# Designing a minibinder against a Bacillus Ger(x)C family protein

The surface this binder covers is a largely hydrophobic patch of β-strands, bordered by a short helix, several loops and a few lysines. It belongs to a Ger(x)C family spore germination protein from Bacillus, and the sequence here may be just one domain of it.

Target sequence: ASDALKSKESGEIPAFRLIEIEDNQYRSSRILPPMPLAKLPGKVKSGASFLLPNVISINGEVKYVGAAVMKGSTKKLRGFLNENELEGLMWITAKGKSGLVKSYDEKTKKLVMYEVKSIKSKITPHVKGDKISFDVNVQSVGRLSESWSESEEAFKNTFLKRVEQSAEQEVKRLVKHTLQKIQKEYKTDVAGFNTSLKIEYPKVWKKVEKDWDKVFSKTPIKYNVKLTIEDYGTEGA

The binder has 83 residues and meets the target mainly through its second helix and third strand.

Starting binder: ELLFIVVKNGKIKIVNKEEFLSMIKDPDLKEIIESLIEGLEEKLEKSSDSSPEDIIYAFPEDPDDFNDDDEMFFIIIRRKKSS

Predicted structure:
């Protein structure tokens, strides 16, 4: 072994450390490489736009911190999503993993955290004549990650409703920002609005498919978010 | 700077951009990755380099080809220059 090589190569060259961590991953099934980051051949052949996730390595684990937005019809990069924008997209598509929604209780100004247990999202197209619009209905069940015990059960239910509302506003903010990014800035549907239109209105889809991203960029989208906290401890109340 | 890494059957090899792209067999995927690389290079030129961490894109080989026993990963890493 070359000790001098190790000490000199460790000077601000994170890539080598990451590579060695991934080598060790083949020796441990718990750390093995992530699932395929994208099913690219199918998406490329379909001409659909898609994401290429951006990851970092933290403490030997892979974390998603953004994505590249690729326009499938041209195979060109349209731009990047940061972590918050990717999170907004995960809410729209219901493809998010478990996580936390951090928000502030309006009454106490204290940080509250909604822990996501499940997400459901339904994109519903509407067609009136030649006009296309969408509704996005996002629903989630979760729990309070930090407990508040200032009062008994009556205040507990009021507090939980405030946490739901505070978390809903944060999710709406993320969804709104992400829609502005993909509709207005990138003009590239990476959320599957095209798929919902194709399924529900195939004849309309045929008329717009060749120029879908441009049509998508002008299409009105309404969104509703409902977060519900499961009441832990109801059994003992 | 960008580092281009190929992992094949558990072996790690750092390659230049031209070799990296030549190892991508699907021509449509190659075109997509070329565009990504151009965008990453442009972003690095305009960045004030405020991020303390590397940016990693990892692209596993498509498993739809069941006749190919090799496991292969293509990795692009943003390496922070010394500060």
């Amino acid at each position: 072994a070359s000790d001098a090589l190790k000490s000199k190569e460790s000077g601000e060259i994170p890539a080598f450390r990451l590579i060695e961590i991934e080598d060790n991953q083949y020796r441990s099934s718990r750390i093995l490489p992530p699932m395929p980051l994208a099913k690219l051949p199918g998406k490329v052949k379909s001409g659909a736009s898609f994401l290429l996730p951006n990851v970092i390595s933290i403490n030997g684990e892979v974390k998603y911190v953004g994505a590249a937005v690729m326009k499938g019809s041209t195979k060109k990069l349209r731009g990047f999503l940061n972590e918050n924008e990717l999170e907004g997209l995960m809410w729209i598509t219901a493809k998010g993993k478990s996580g936390l929604v951090k928000s502030y209780d309006e009454k106490t100004k204290k940080l509250v955290m909604y822990e996501v247990k499940s997400i459901k999202s339904k994109i519903t197209p509407h067609v009136k004549g030649d006009k296309i619009s969408f509704d996005v209905n996002v629903q989630s069940v979760g729990r309070l990650s930090e407990s508040w015990s200032e009062s008994e059960e009556a205040f507990k239910n009021t507090f939980l409703k405030r946490v739901e509302q505070s978390a809903e506003q944060e999710v709406k903010r993320l969804v709104k920002h992400t829609l502005q990014k993909i509709q207005k800035e990138y003009k590239t549907d990476v959320a599957g609005f095209n798929t919902s239109l194709k399924i529900e209105y195939p004849k309309v889809w045929k008329k717009v498919e060749k120029d879908w991203d441009k049509v998508f960029s002008k299409t009105p989208i309404k969104y509703n978010v409902k977060l519900t906290i499961e009441d832990y401890g109801t059994e003992g109340a | 700077e960008l580092l281009f890494i190929v992992v094949k059957n558990g072996k790690i090899k750092i390659v230049n951009k031209e070799e990296f792209l030549s190892m991508i067999k699907d021509p449509d995927l190659k075109e997509i990755i070329e565009s990504l690389i151009e965008g990453l290079e442009e972003k690095l030129e305009k960045s004030s380099d405020s991020s303390p961490e590397d940016i990693i894109y990892a692209f596993p080989e498509d498993p739809d080809d069941f006749n190919d026993d090799d496991e292969m990963f293509f990795i692009i890493i943003r390496r922070k220059k010394s500060s």

Each candidate is made from the best design so far, called the parent sequence, and compared with it. All structures and outcomes are computed, so a higher score means better predicted binding, with nothing measured.

## 1. I32E

Ile32, in the binder's second helix, sits among the target's Val44, Phe50, Met70 and Lys75. With glutamate there, the candidate scores far below the parent sequence. No reliable binding arrangement emerges, probably because a carboxylate is costly to bury in such greasy surroundings, even beside a lysine.

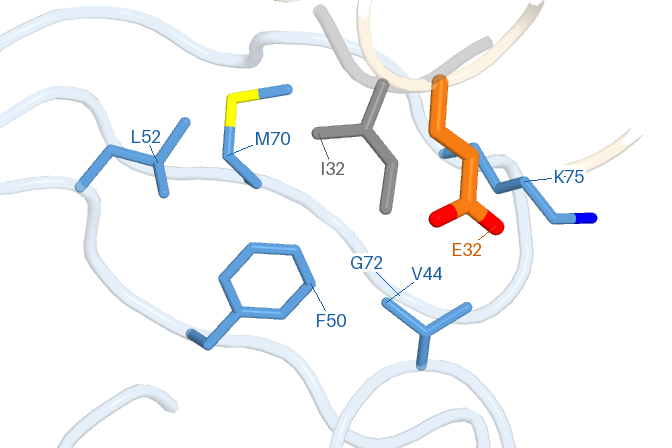
I32E is shown near target Val44, Phe50, Met70 and Lys75, with the old side chain gray, the new one orange and target residues blue. These views use one predicted model apiece and draw its polar contacts as dashes; the text goes by what most predictions agree on, which may be fewer bonds.

## 2. K43Q and P60G

The binder's Lys43, in the second helix, rests against target Phe80, while its loop residue Pro60 lies on target Pro36. The pair scores above the parent sequence, and both changes carry forward.

Gln43 keeps the Phe80 contact, and Gly60 only grazes target Ala38 and Leu40. The binder shifts, bringing its Leu36 against Phe80. A more flexible loop may let the helix settle, but neither change can be credited alone.

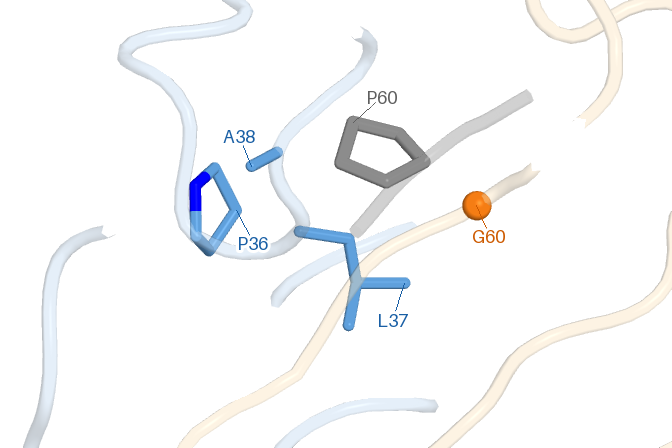
P60G is shown beside target Pro36, Leu37 and Ala38.

## 3. I56N

Ile56, in the binder's third strand, touches target Val55 and shares a backbone hydrogen bond with it. Asparagine puts the score far below the parent sequence.

Asn56 keeps that bond, adds hydrogen bonds to target Asn54 and Val55, and reaches target Leu32. However, the binder moves: its Leu36 leaves Phe80, its Ile55 leaves Asn54, and its Tyr57 loses a hydrogen bond to Asn54. The new polar contacts apparently cannot repay those losses.

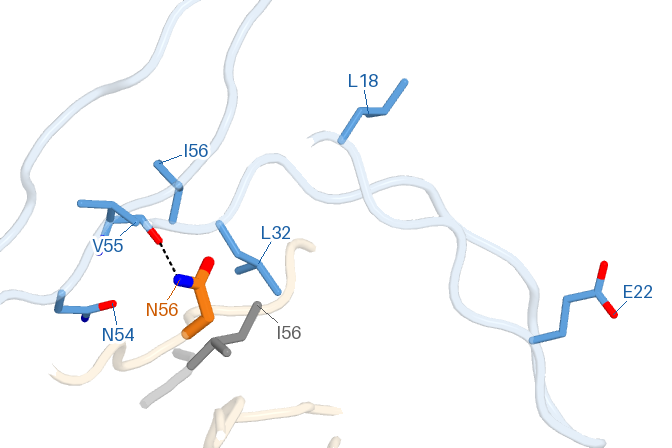
I56N appears with target Leu32, Asn54 and Val55.

## 4. L29N and D62K

Binder Leu29, in the second helix, brushes target Leu40 and Val44, and loop residue Asp62 lightly meets target Pro41. This candidate scores far below the parent sequence and cannot be placed confidently on the target. Asparagine may weaken the helix and its hydrophobic face, though the charge reversal could also matter.

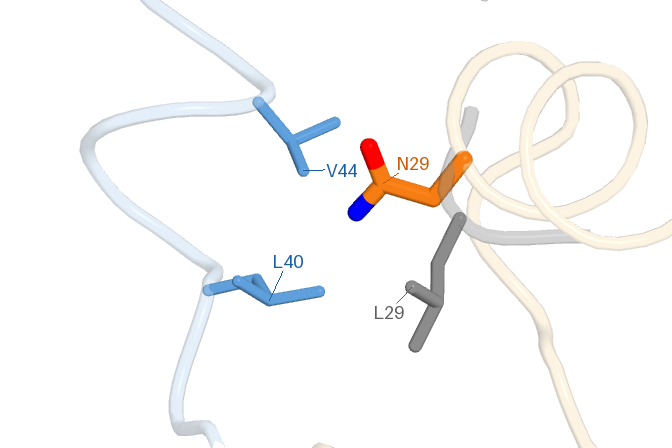
L29N is drawn next to target Leu40 and Val44.

## 5. S35P and L36N

In the same binder helix, Ser35 touches target Lys76 and hydrogen-bonds to the backbone of target Leu77, while Leu36 contacts target Phe80. Together the changes score far below the parent sequence, leaving the binding position uncertain. Proline removes the hydroxyl and tends to break helices, and asparagine makes a nonpolar contact polar. Either could be responsible.

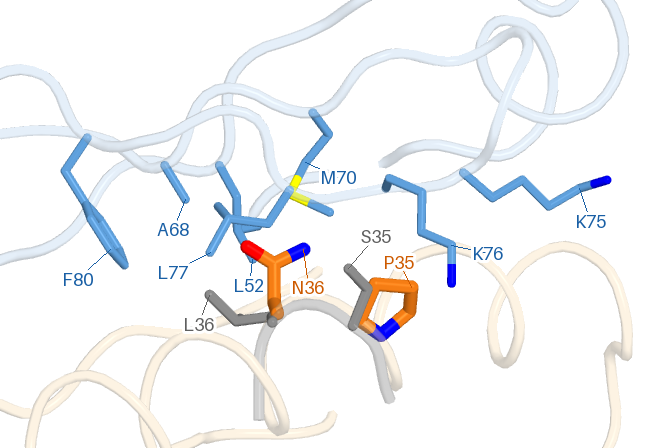
S35P and L36N are shown with target Lys76, Leu77 and Phe80.

## 6. E31K and Y57V

The binder's helical Glu31 lies against target Lys75. Its third-strand Tyr57 contacts target Leu52, Asn54 and Phe80, with a hydrogen bond to Asn54. The score falls far below that of the parent sequence, and no dependable complex is predicted. Lysine might repel Lys75, while valine lacks tyrosine's reach and hydroxyl; this candidate cannot separate the two.

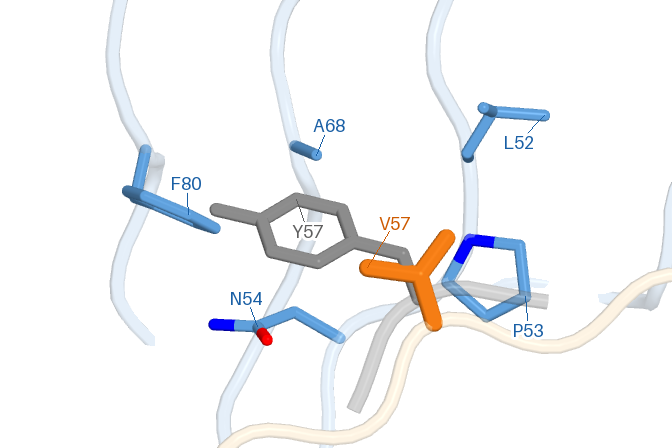
Y57V appears among target Leu52, Pro53, Asn54 and Phe80.

## 7. E31A

Binder Glu31, the neighbor of target Lys75, now changes alone to alanine. The candidate scores about level with the parent sequence, which is retained.

Ala31 still touches Lys75, although binder Phe59 loses contact with target Leu52. The charge at position 31 seems dispensable. That casts suspicion on Y57V in candidate 6, without showing that lysine at 31 is harmless.

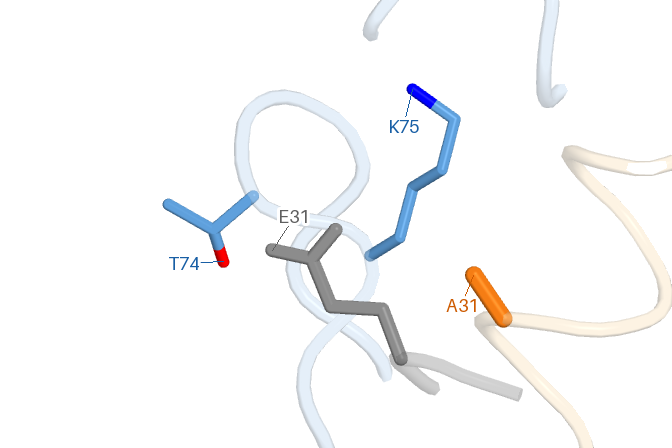
E31A is drawn beside target Thr74 and Lys75.

## 8. G39L

Gly39, in the binder's second helix, makes only glancing contact with target Leu77. Leucine here scores far below the parent sequence. The binder has no convincing placement, possibly because the helix passes too close to the target to fit a bulky side chain.

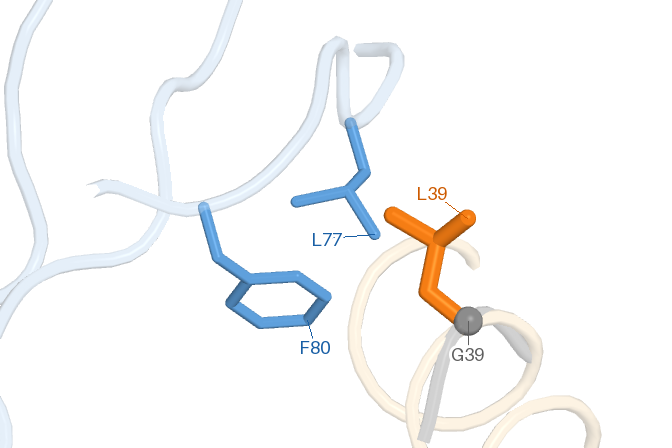
G39L is shown near target Leu77 and Phe80.

## 9. F59Y

This change adds a hydroxyl to binder Phe59, a third-strand residue resting on target Leu52. It scores below the parent sequence.

Tyr59 merely skims target Leu37 and Ala38, and in the shifted complex binder Tyr57 also loses Leu52. The hydroxyl may suit this nonpolar spot poorly and displace the ring.

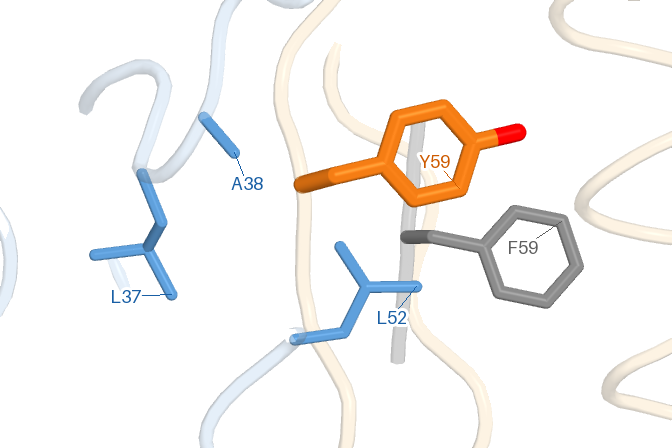
F59Y appears with target Leu37, Ala38 and Leu52.

## 10. D28Q and E31Q

In the binder's second helix, Asp28 touches target Val44 and forms a salt bridge with target Lys75, which Glu31 also contacts. Neutralizing both gives a score far below the parent sequence, with no trustworthy binding arrangement. Since E31A is tolerated, losing the Asp28 salt bridge is the likelier cause, though D28Q is not tested alone.

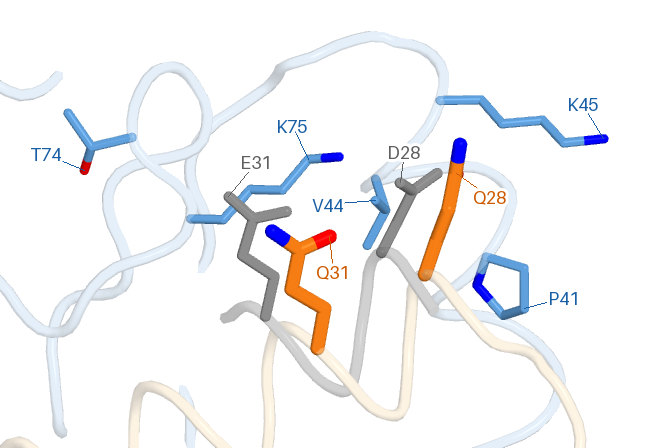
D28Q and E31Q are drawn near target Val44, Lys45 and Lys75.

## 11. L36P

Proline replaces binder Leu36, which leans on target Phe80 from within the second helix. The candidate lands far below the parent sequence, and its position on the target is unresolved. Proline lacks a backbone NH, so it probably distorts the helix as well as removing leucine's contact.

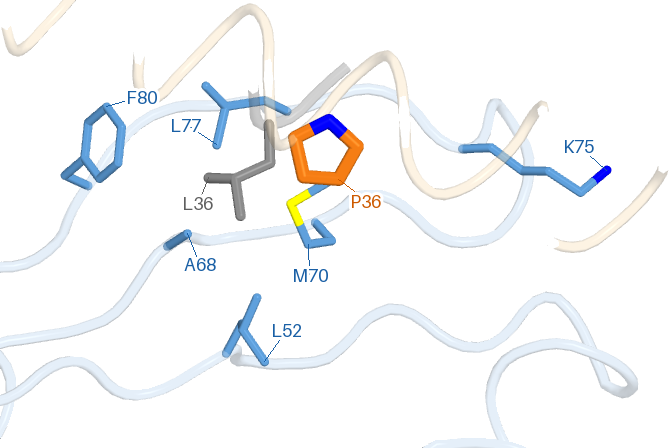
L36P is shown with target Met70, Leu77 and Phe80.

## 12. I32M

Methionine replaces binder Ile32 in the pocket formed by target Val44, Phe50, Met70 and Lys75. This scores above the parent sequence and is carried forward.

Met32 touches the same residues, while the binder shifts and its Asp28 loses contact with Val44. A flexible hydrophobic chain may fit more comfortably, but the contacts alone do not explain the gain.

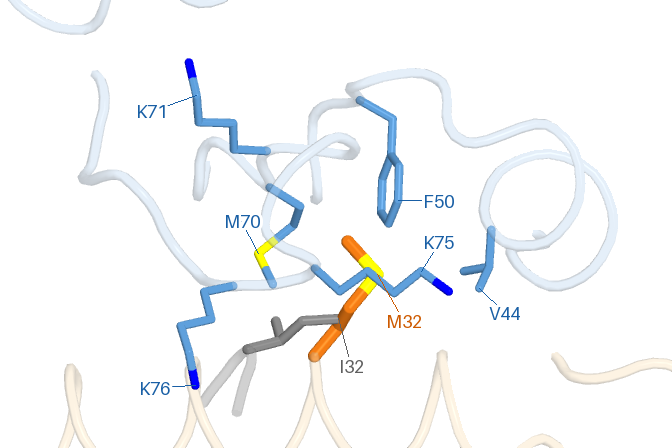
I32M appears among target Val44, Phe50, Met70 and Lys75.

## 13. Y57R

In the current parent sequence, third-strand Tyr57 contacts target Leu52 and Asn54 and hydrogen-bonds to the latter. Arginine scores far below it, yielding no credible placement. A flexible, charged side chain is probably a poor substitute for an aromatic ring beside Leu52, a reading that also fits the candidate containing Y57V.

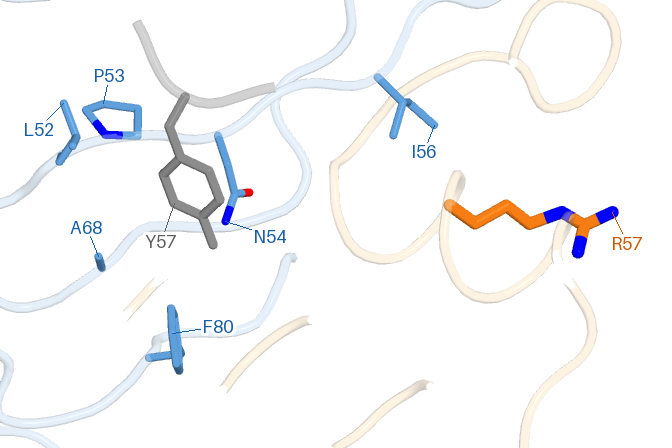
Y57R is drawn with target Leu52, Pro53 and Asn54.

## 14. M32V and A58P

Binder Met32 sits among target Val44, Phe50, Met70 and Lys75, and Ala58, in the third strand, touches target Leu37. The combination scores above the parent sequence and replaces it.

Val32 keeps the same neighbors, and Pro58 lightly brushes target Pro36, Leu37 and Pro53. The binder shifts, returning its Asp28 to Val44. Valine may let the helix sit closer, or proline may stiffen the backbone usefully; their separate contributions are unknown.

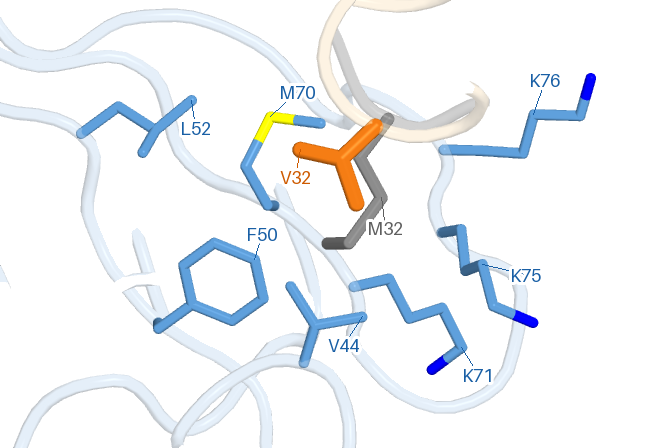
M32V is shown among target Val44, Phe50, Met70 and Lys75.

## 15. I5R and E53Y

Ile5, in the binder's first strand, has no consistent target contact, while its loop residue Glu53 touches the target's Ile56. This candidate scores far below the parent sequence.

Arg5 grazes target Gly11 and Pro14, and Tyr53 meets target Ile58. As the binder moves, its Ser35 gains a hydrogen bond to the backbone of target Lys75 and its Leu36 reaches target Met70. But binder Asp28 no longer rests against Lys75, and Val32 loses both Met70 and Lys75. Arginine may disturb the binder's fold, or tyrosine may pull the interface out of position.

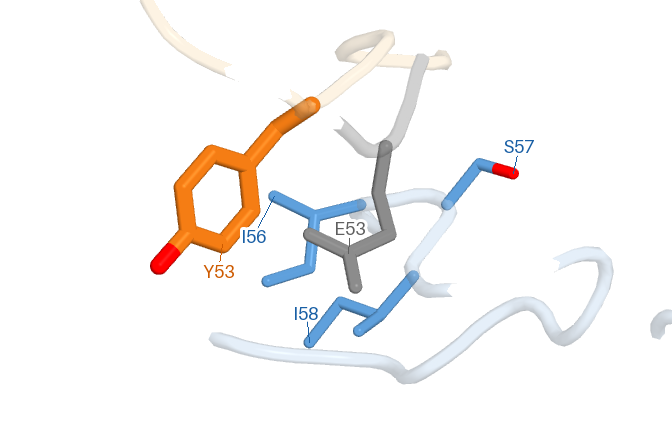
E53Y appears beside the target's Ile56, Ser57 and Ile58.

## The best design and what the target favors

Candidate 14 is the best overall. It carries I32V, K43Q, A58P and P60G relative to the start, scores far above that design, and has a confidently predicted interface.

Final binder: ELLFIVVKNGKIKIVNKEEFLSMIKDPDLKEVIESLIEGLEEQLEKSSDSSPEDIIYPFGEDPDDFNDDDEMFFIIIRRKKSS

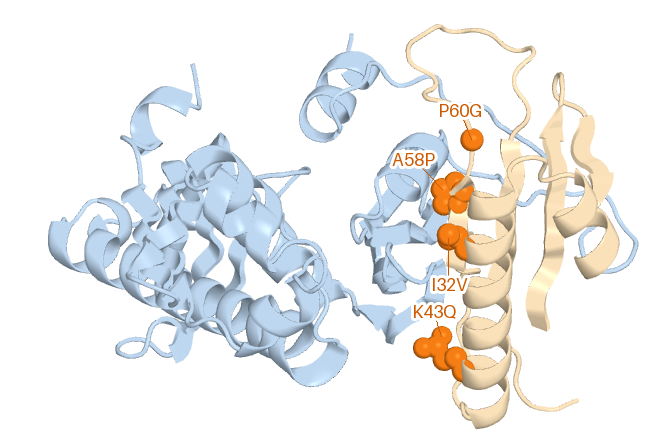
The whole final complex is shown with the target pale blue, the binder pale orange and the side chains that differ from the start as orange spheres.

The predictions favor an intact binder helix with a hydrophobic residue at position 32, facing target Val44, Phe50 and Met70. Isoleucine, methionine and valine all fit there. Along that helix, the favored design keeps Asp28 paired with target Lys75, Ser35 bonded to the backbone of target Leu77, and Leu36, Leu40 and Gln43 against target Phe80. Position 31 tolerates alanine.

On the binder's third strand, they favor hydrophobic Ile56, whose backbone pairs with target Val55, along with aromatic Tyr57 and Phe59 over target Leu52. Tyr57 also hydrogen-bonds to target Asn54. Pro58 and Gly60 each arrive in a favorable pair, so their individual value is uncertain.

The predictions disfavor glutamate at binder position 32, proline at 36, bulk at 39, asparagine at 56, arginine at 57 and an added hydroxyl at 59. They also argue against gaining new contacts at the cost of the established hydrophobic packing.